The target is uS11, a protein of the small ribosomal subunit. The site is a helix, the loop that follows it and parts of the neighbouring strands, and the binder is an antibody Fv. All structures and binding effects described here come from computation, not experiment.

Target sequence: MASAVVYVDSSYNNTRLTLSDEKGNVLTWSSSGALGFKGARKGTPFAAAKVGEVIAERATAMGVKEVQVVVKGIGPGRESSIRSIISRGISLASIKDVTPVPYNGPRPKRPRRV

Starting antibody: VH: EVQLVQSGAEVKKPGESLKISCKGSGYSSTDNWIGWVRQMPGKGLEWMGVISPGNSNTRYSPSFQGQVTISADKSISTAYLQWSSLKASDTAMYYCARLHLELYRLRLYMDMDVWGKGTTVTVSS VL: QSVLTQPPSASGTPGQRVTISCSGSSSLLSKLAVYWYQQLPGTAPKLFIYRNNKRASGVPDRFSGSKSGTSASLAISGLRSEDEADYYCAAFKFKKQLYVFGTGTKVTVL

Predicted starting complex, target first:
């Protein structure tokens, strides 16, 4: 399988990567939590880079040469996880940011006083 | 310090095979892509293609697809450029370059920041 | 194939400003990072400008890059005899992992 899709779910507290085929079937996944990072370290660029390495190794073992990347969230590991995948030799076909735009509801959250 | 050391000059006859090398040091061979650039005598720079040594993933310029083989041996941090049958028109300088990878605001950059000194290939009857 | 076109030559006297253009299709250059390489006679190319306008380490600040629409430009202010070289622009096509080089410009210091 030469092409696959990587879903990046990047939050403040965790980075999760899911590798799927082009039909949407999940092939494998990993996260900073699943790799044993704890507390605040789960959200770091360093932890995210390790998740990217694991996904790249597994994708390479499956014969994946190229990925589309779909990104959700603005956590600090967003780009370092993707960079790790590409630096391991997987080509990047596209990046799509699907982070939801905040719903503009009837009562906005009150700002914190600092 | 990142360095790319290329193999020595080659003098060949048409029809002979050739494999030239580009050995990297000062970086992980699994973290960077290596590009190849041709420069014919008195001419400009031409992109030939790129390889990731970590998994041998290779992308060729359309002008060079099927004309050369780009390969790598990650165990010795070395990329290769190979011809099965040289032509006189293959006479040129061949450079390798490291592509330094950066991802910023979801944009990918691959900067050719370190170049080898080049390998002169002369093919004459 | 995409082509980046440069003037074949440019010249100036020491101290002058020399500007080299690099032209391509508007959809190509507006979306791609542009690079500039100096090639001194008998040597490998050296990265001078990356990502349109950033100077590589060790490059004098008299070298500057810019990009507008379908054109990119390398400027050399305060031209010196050591600047006599060939200069190439390049662009990186992200989707194909493919570089495109310009046709090259020979800069002569008079």

Antibody residues carry H: or L: for the heavy or light chain and are numbered sequentially along each. Residues without a prefix belong to the target. Each step modifies the working design, the best so far, and is compared with it.

The first step is H:Trp33→Ser in CDR-H1. The tryptophan hydrogen-bonds to the Ile86 backbone and packs against Gly89 and Ser91. Predicted affinity decreases sharply. Serine makes no steady contact, and H:Ser52 and H:Asn55 lose their backbone hydrogen bonds to Gly89, suggesting that the large ring also supports its neighbours.

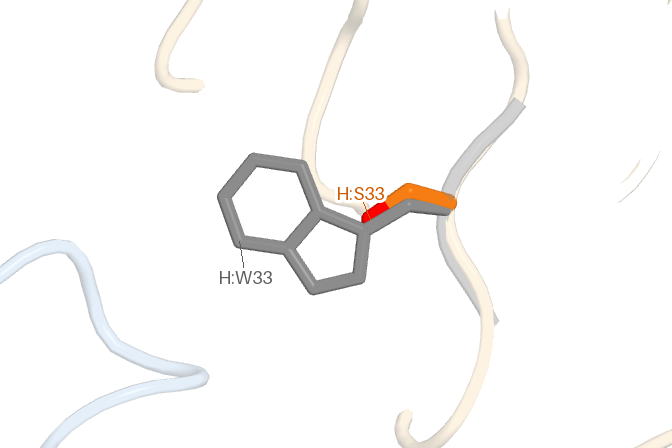
H:Trp33→Ser, with the old side chain in gray and the new in orange; target residues, blue in these close-ups, are too distant to appear. Each close-up shows one of several predicted models, with close polar atoms joined by dashes; the text goes by what most predictions agree on, which may be fewer bonds.

Step two combines H:Thr30→Tyr, H:Trp33→Val and H:Ser52→Gly. The threonine only grazes Ser87 and Arg88, the tryptophan bonds to Ile86, and the CDR-H2 serine packs on and bonds to Gly89. The set is expected to hurt. Tyrosine packs on Arg88, but valine and glycine make no steady contact, and the salt bridge from H:Arg59 to Glu66 disappears. The gain probably cannot offset the looser grip on the loop.

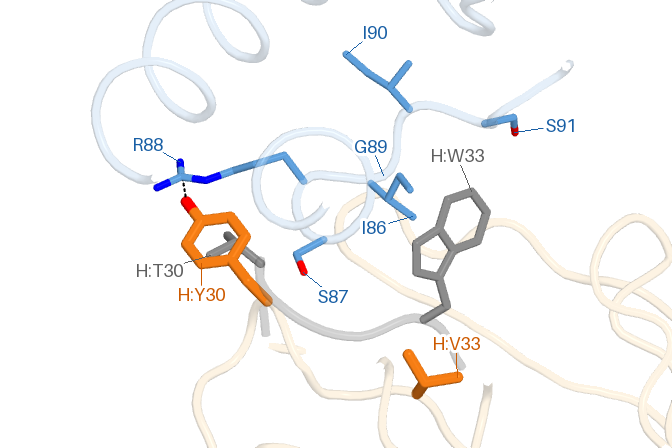
H:Trp33→Val and H:Thr30→Tyr beside target residues Ile86 through Ser91.

Next come H:Asn55→Gln, H:Arg105→Glu and H:Leu106→Met. The asparagine bonds to the Gly89 backbone. In CDR-H3, the other two bond to Glu79 through their backbones, and the leucine packs against Arg78, Glu79, Ile95 and Asp97. Together they are predicted to weaken binding greatly. No reliable pose emerges, so the cause is uncertain, though a new negative charge near Glu79 could contribute.

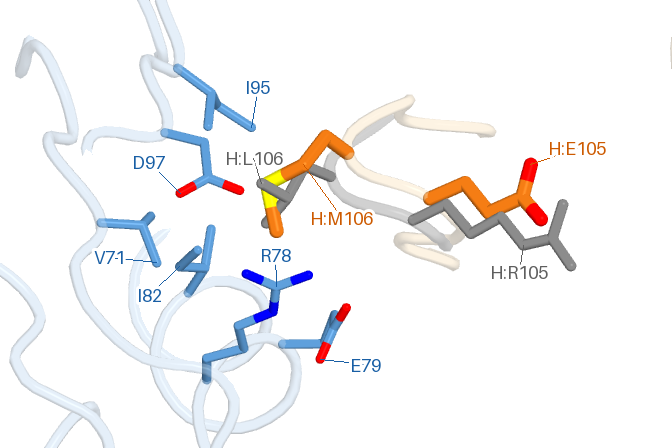
H:Leu106→Met and H:Arg105→Glu with Arg78, Glu79, Ile95 and Asp97.

Step four tests H:Leu106→Trp alone, replacing that same leucine between helix and strand. Predicted affinity falls steeply. Tryptophan reaches Val71 and Ile82 and hydrogen-bonds to Asp97, but the backbone bond to Glu79 goes, as do the H:Arg59 salt bridge and the bond from H:Asn57 to Ser91. The bulky ring may shift the whole antibody.

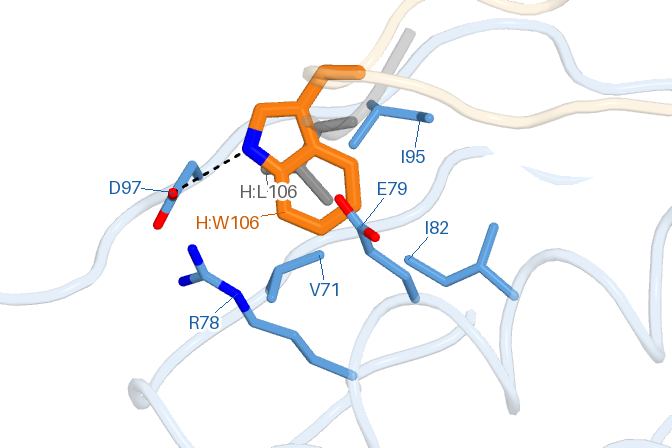
H:Leu106→Trp among Val71, Arg78, Glu79, Ile82, Ile95 and Asp97.

Step five brings H:Asp31→Ile, H:Asn55→Asp and H:Tyr104→Ser. The original residues form a salt bridge with Arg88, bond to Gly89 and brush Glu79, respectively. This combination is predicted to weaken binding. Isoleucine merely grazes Ser87, the new aspartate bonds to Lys65 through its backbone instead of holding Gly89, and serine still only brushes Glu79. Losing the charge pair or the Gly89 bond could explain the result.

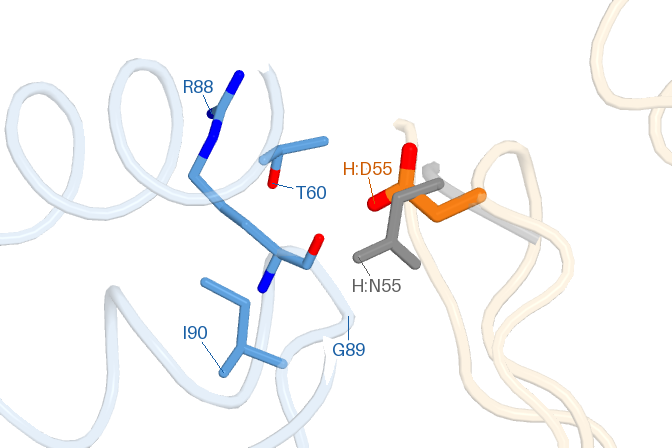
H:Asn55→Asp near Thr60, Arg88, Gly89 and Ile90.

In step six, H:Leu101→Pro replaces a CDR-H3 leucine that packs against Arg83, Ile86 and Ser87 and bonds to Arg83 through its backbone. Predicted affinity increases, and the substitution enters the working design. Proline gives up Arg83 but keeps Ile86 and Ser87, while H:Leu103 now packs on Arg83 and H:Leu106 reaches Val71. Proline restricts backbone motion, so it may hold the loop in a shape that suits the helix.

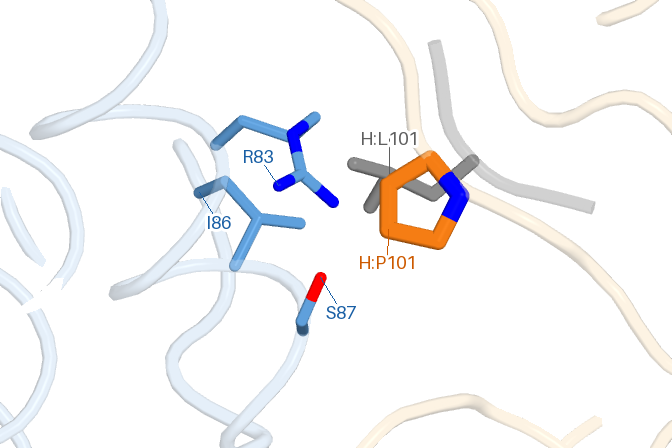
H:Leu101→Pro beside Arg83, Ile86 and Ser87.

Step seven joins H:Thr30→Arg, H:Asn57→Arg and H:Leu103→Val. The threonine now packs on Arg88, the asparagine bonds to Ser91 and the backbones of Lys65 and Gly89, and the leucine rests on Glu79, Ile82 and Arg83. The trio is expected to hurt. H:Arg30 pairs with Glu57 but sits close to the like-charged Arg88, H:Arg57 drops the Gly89 bond, and H:Arg59 loses Glu66. Valine keeps the leucine's partners, so suspicion falls more on the added positive charges.

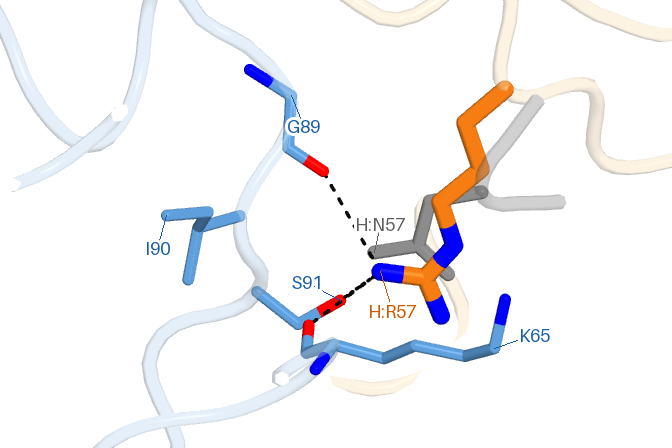
H:Asn57→Arg with Lys65, Gly89, Ile90 and Ser91.

Step eight makes H:Gly54→Ala, H:Tyr104→Ile and, in CDR-L2, L:Asn53→Asp. The glycine and asparagine have no steady target contact, and the tyrosine just brushes Glu79. These substitutions are predicted to strengthen binding, and all three are carried forward. Alanine packs against Arg88, while the other two remain peripheral. H:Leu103 trades Arg83 for Ile95, and H:Leu106 leaves Val71. The added methyl group is a plausible contributor, but its effect is not isolated.

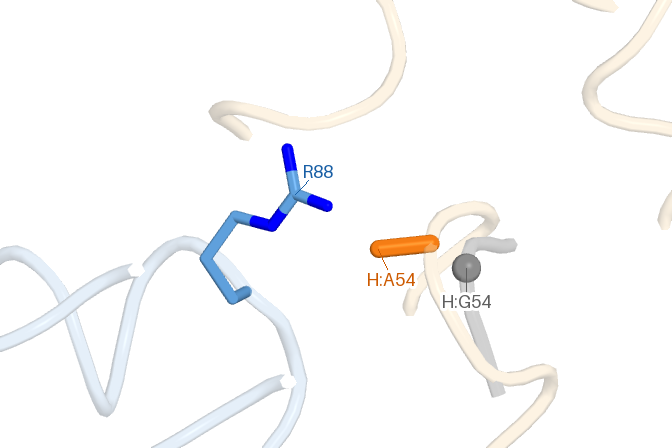
H:Gly54→Ala next to Arg88.

H:Ser56→Glu follows, at a CDR-H2 position that hardly touches Lys65. Predicted affinity is essentially unchanged, so the serine stays. Glutamate also only grazes the lysine and forms no salt bridge. A nearby opposite charge seems to offer little unless the groups actually meet.

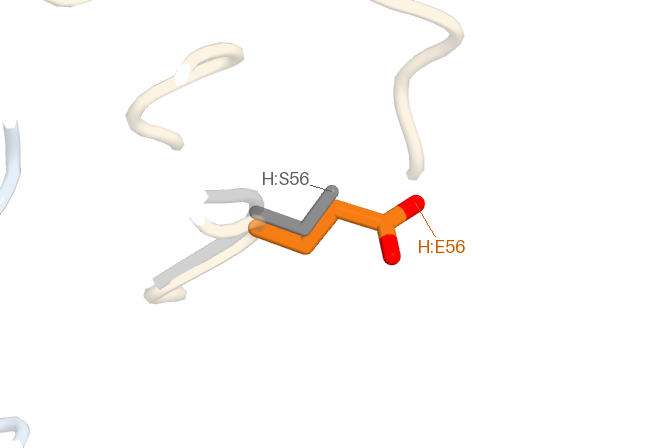
H:Ser56→Glu, with no target residue near enough to be drawn.

Step ten combines H:Leu103→Tyr, H:Leu108→Asp and L:Phe94→His. H:Leu103 lies on Glu79, Ile82 and Ile95, H:Leu108 on Ile86 and Leu92, and the CDR-L3 phenylalanine on Leu92. A large decrease in affinity is predicted. Tyrosine adds Arg83, but aspartate loses Ile86, histidine makes no steady contact, and H:Leu106 lets go of Glu79. Polar groups are probably poor partners for this hydrophobic patch, where covering a charge means stripping away its water.

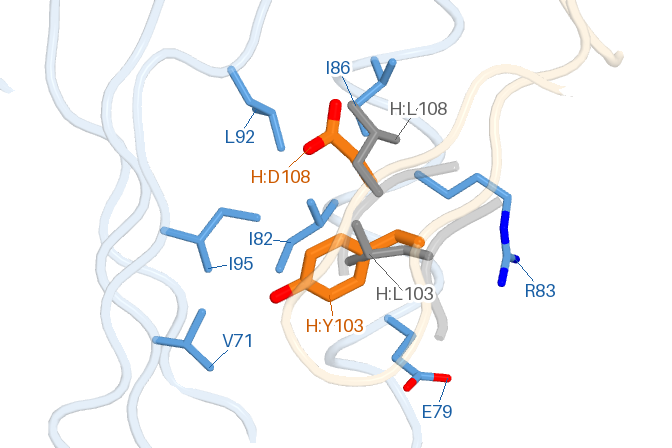
H:Leu103→Tyr and H:Leu108→Asp with Glu79, Ile82, Arg83, Ile86, Leu92 and Ile95.

Step eleven introduces H:Ser56→Asn, H:Pro101→Gly and H:Leu103→Phe. The serine skims Lys65, the proline packs on Ile86 and Ser87, and the leucine covers Ile82 and Ile95. The set is expected to hurt badly. Asparagine remains marginal, phenylalanine extends to Arg83 and Leu92, and H:Glu102 gains a salt bridge with Arg83. Glycine, however, only grazes Arg83, and its lost packing and extra flexibility may outweigh those gains.

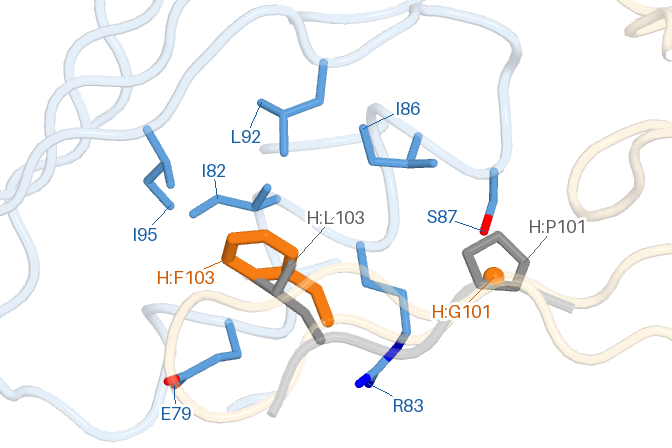
H:Leu103→Phe and H:Pro101→Gly with Ile82, Arg83, Ile86, Ser87, Leu92 and Ile95.

Step twelve is H:Ser52→Asp, changing a small residue that sits against Gly89. This is predicted to weaken binding severely. The complex has no dependable pose, so contacts cannot explain the loss, although a charged group may fit poorly so close to the target's backbone.

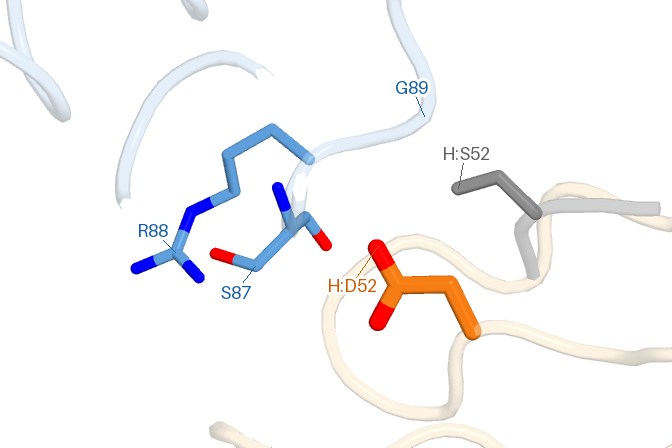
H:Ser52→Asp near Ser87, Arg88 and Gly89.

Step thirteen tries H:Trp33→Tyr, H:Leu103→Gln and H:Ile104→Tyr. The tryptophan holds Ile86 and Gly89, the leucine packs on Glu79, Ile82 and Ile95, and the isoleucine scarcely meets Glu79. Predicted affinity drops a long way. H:Tyr33 preserves the Ile86 hydrogen bond and H:Tyr104 stays peripheral, but glutamine abandons both target isoleucines. H:Pro101 also loses Ile86, and H:Leu106 loses Ile95 and Asp97, pointing to poorer CDR-H3 packing as a likely cause.

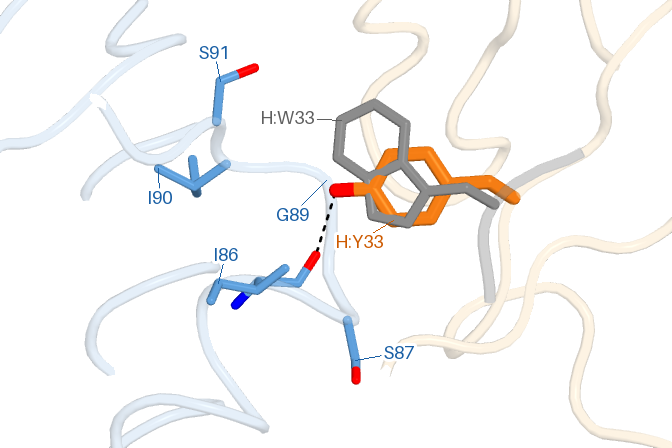
H:Trp33→Tyr beside Ile86, Ser87, Gly89, Ile90 and Ser91.

In step fourteen, H:Asn55→Leu replaces an amide that now hydrogen-bonds to both Thr60 and the Gly89 backbone. The substitution is expected to hurt. Leucine packs against Thr60, Gly89 and Ile90, but its side chain cannot hydrogen-bond, and the extra packing apparently does not compensate.

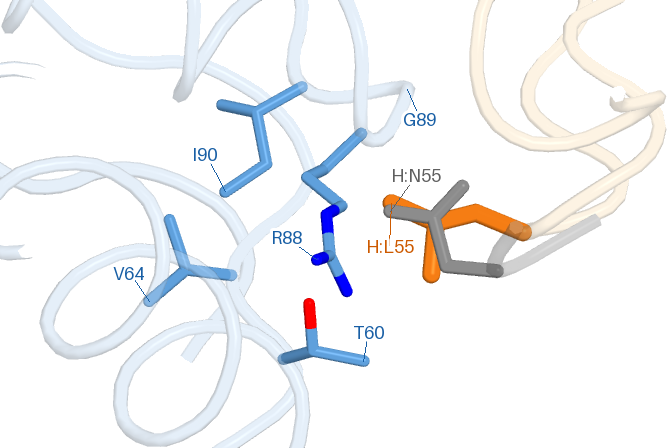
H:Asn55→Leu with Thr60, Gly89 and Ile90.

Step fifteen combines H:Trp33→Val, H:Pro101→Tyr and H:Leu106→Tyr. The tryptophan bonds to Ile86, the proline rests on Ile86 and Ser87, and the leucine bonds to Glu79 while packing between Arg78 and Ile95. Predicted affinity decreases markedly. Valine packs only on Ser87, H:Tyr101 keeps the proline's partners, and H:Tyr106 bonds to Arg78 and Asp97 but loses Glu79. CDR-H2 shifts from Gly89 toward Ser87 and Arg88, suggesting a displaced interface, though no one substitution can be blamed.

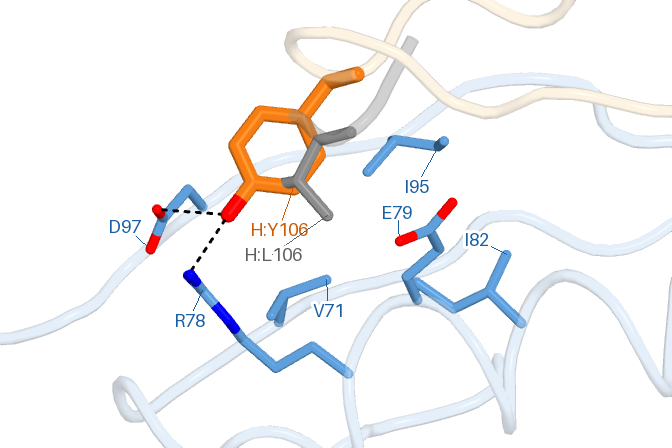
H:Leu106→Tyr among Arg78, Glu79, Ile95 and Asp97.

The best design overall comes from step eight and carries H:Gly54→Ala, H:Leu101→Pro, H:Tyr104→Ile and L:Asn53→Asp. Its interface is modelled with confidence, and it is predicted to bind much more strongly than the starting antibody.

Final antibody: VH: EVQLVQSGAEVKKPGESLKISCKGSGYSSTDNWIGWVRQMPGKGLEWMGVISPANSNTRYSPSFQGQVTISADKSISTAYLQWSSLKASDTAMYYCARLHPELIRLRLYMDMDVWGKGTTVTVSS VL: QSVLTQPPSASGTPGQRVTISCSGSSSLLSKLAVYWYQQLPGTAPKLFIYRNDKRASGVPDRFSGSKSGTSASLAISGLRSEDEADYYCAAFKFKKQLYVFGTGTKVTVL

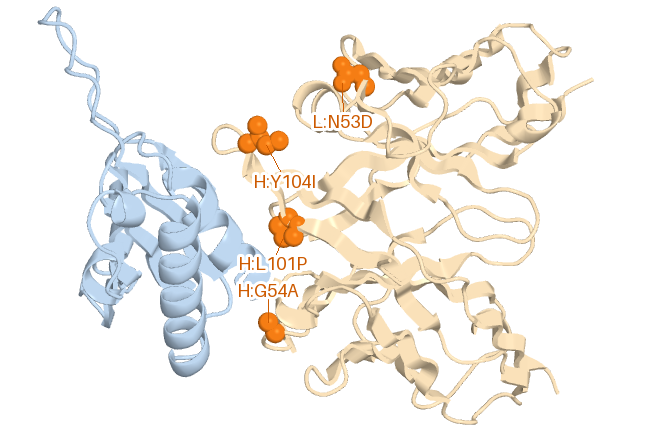
The final complex, with the target pale blue, the antibody pale orange and the substituted side chains as orange spheres.

Along the helix and the adjoining hydrophobic surface, the predictions favor compact nonpolar side chains. H:Pro101 covers Ile86 and Ser87, leucines at H:103, H:106 and H:108 meet Ile82, Ile95, Ile86 and Leu92, and L:Phe94 adds packing on Leu92. The backbones of H:Arg105 and H:Leu106 hold Glu79.

Around the target's loop, they favor the large ring of H:Trp33, a small neutral serine at H:52, and asparagines at H:55 and H:57 that bond to the Gly89 backbone. H:Arg59 pairs with Glu66 and joins L:Gln97 in bonding to Ser91. Alanine at H:54 fits against Arg88, though its benefit is seen only in combination.

The predictions argue against shrinking H:33, placing a negative charge at H:52, removing the hydrogen bonds of H:55 or putting a bulky ring at H:106. On less direct evidence, they also discourage glycine at H:101, polar residues on the hydrophobic patch and positive charge beside Arg88. New contacts seldom seem to pay when established ones are lost.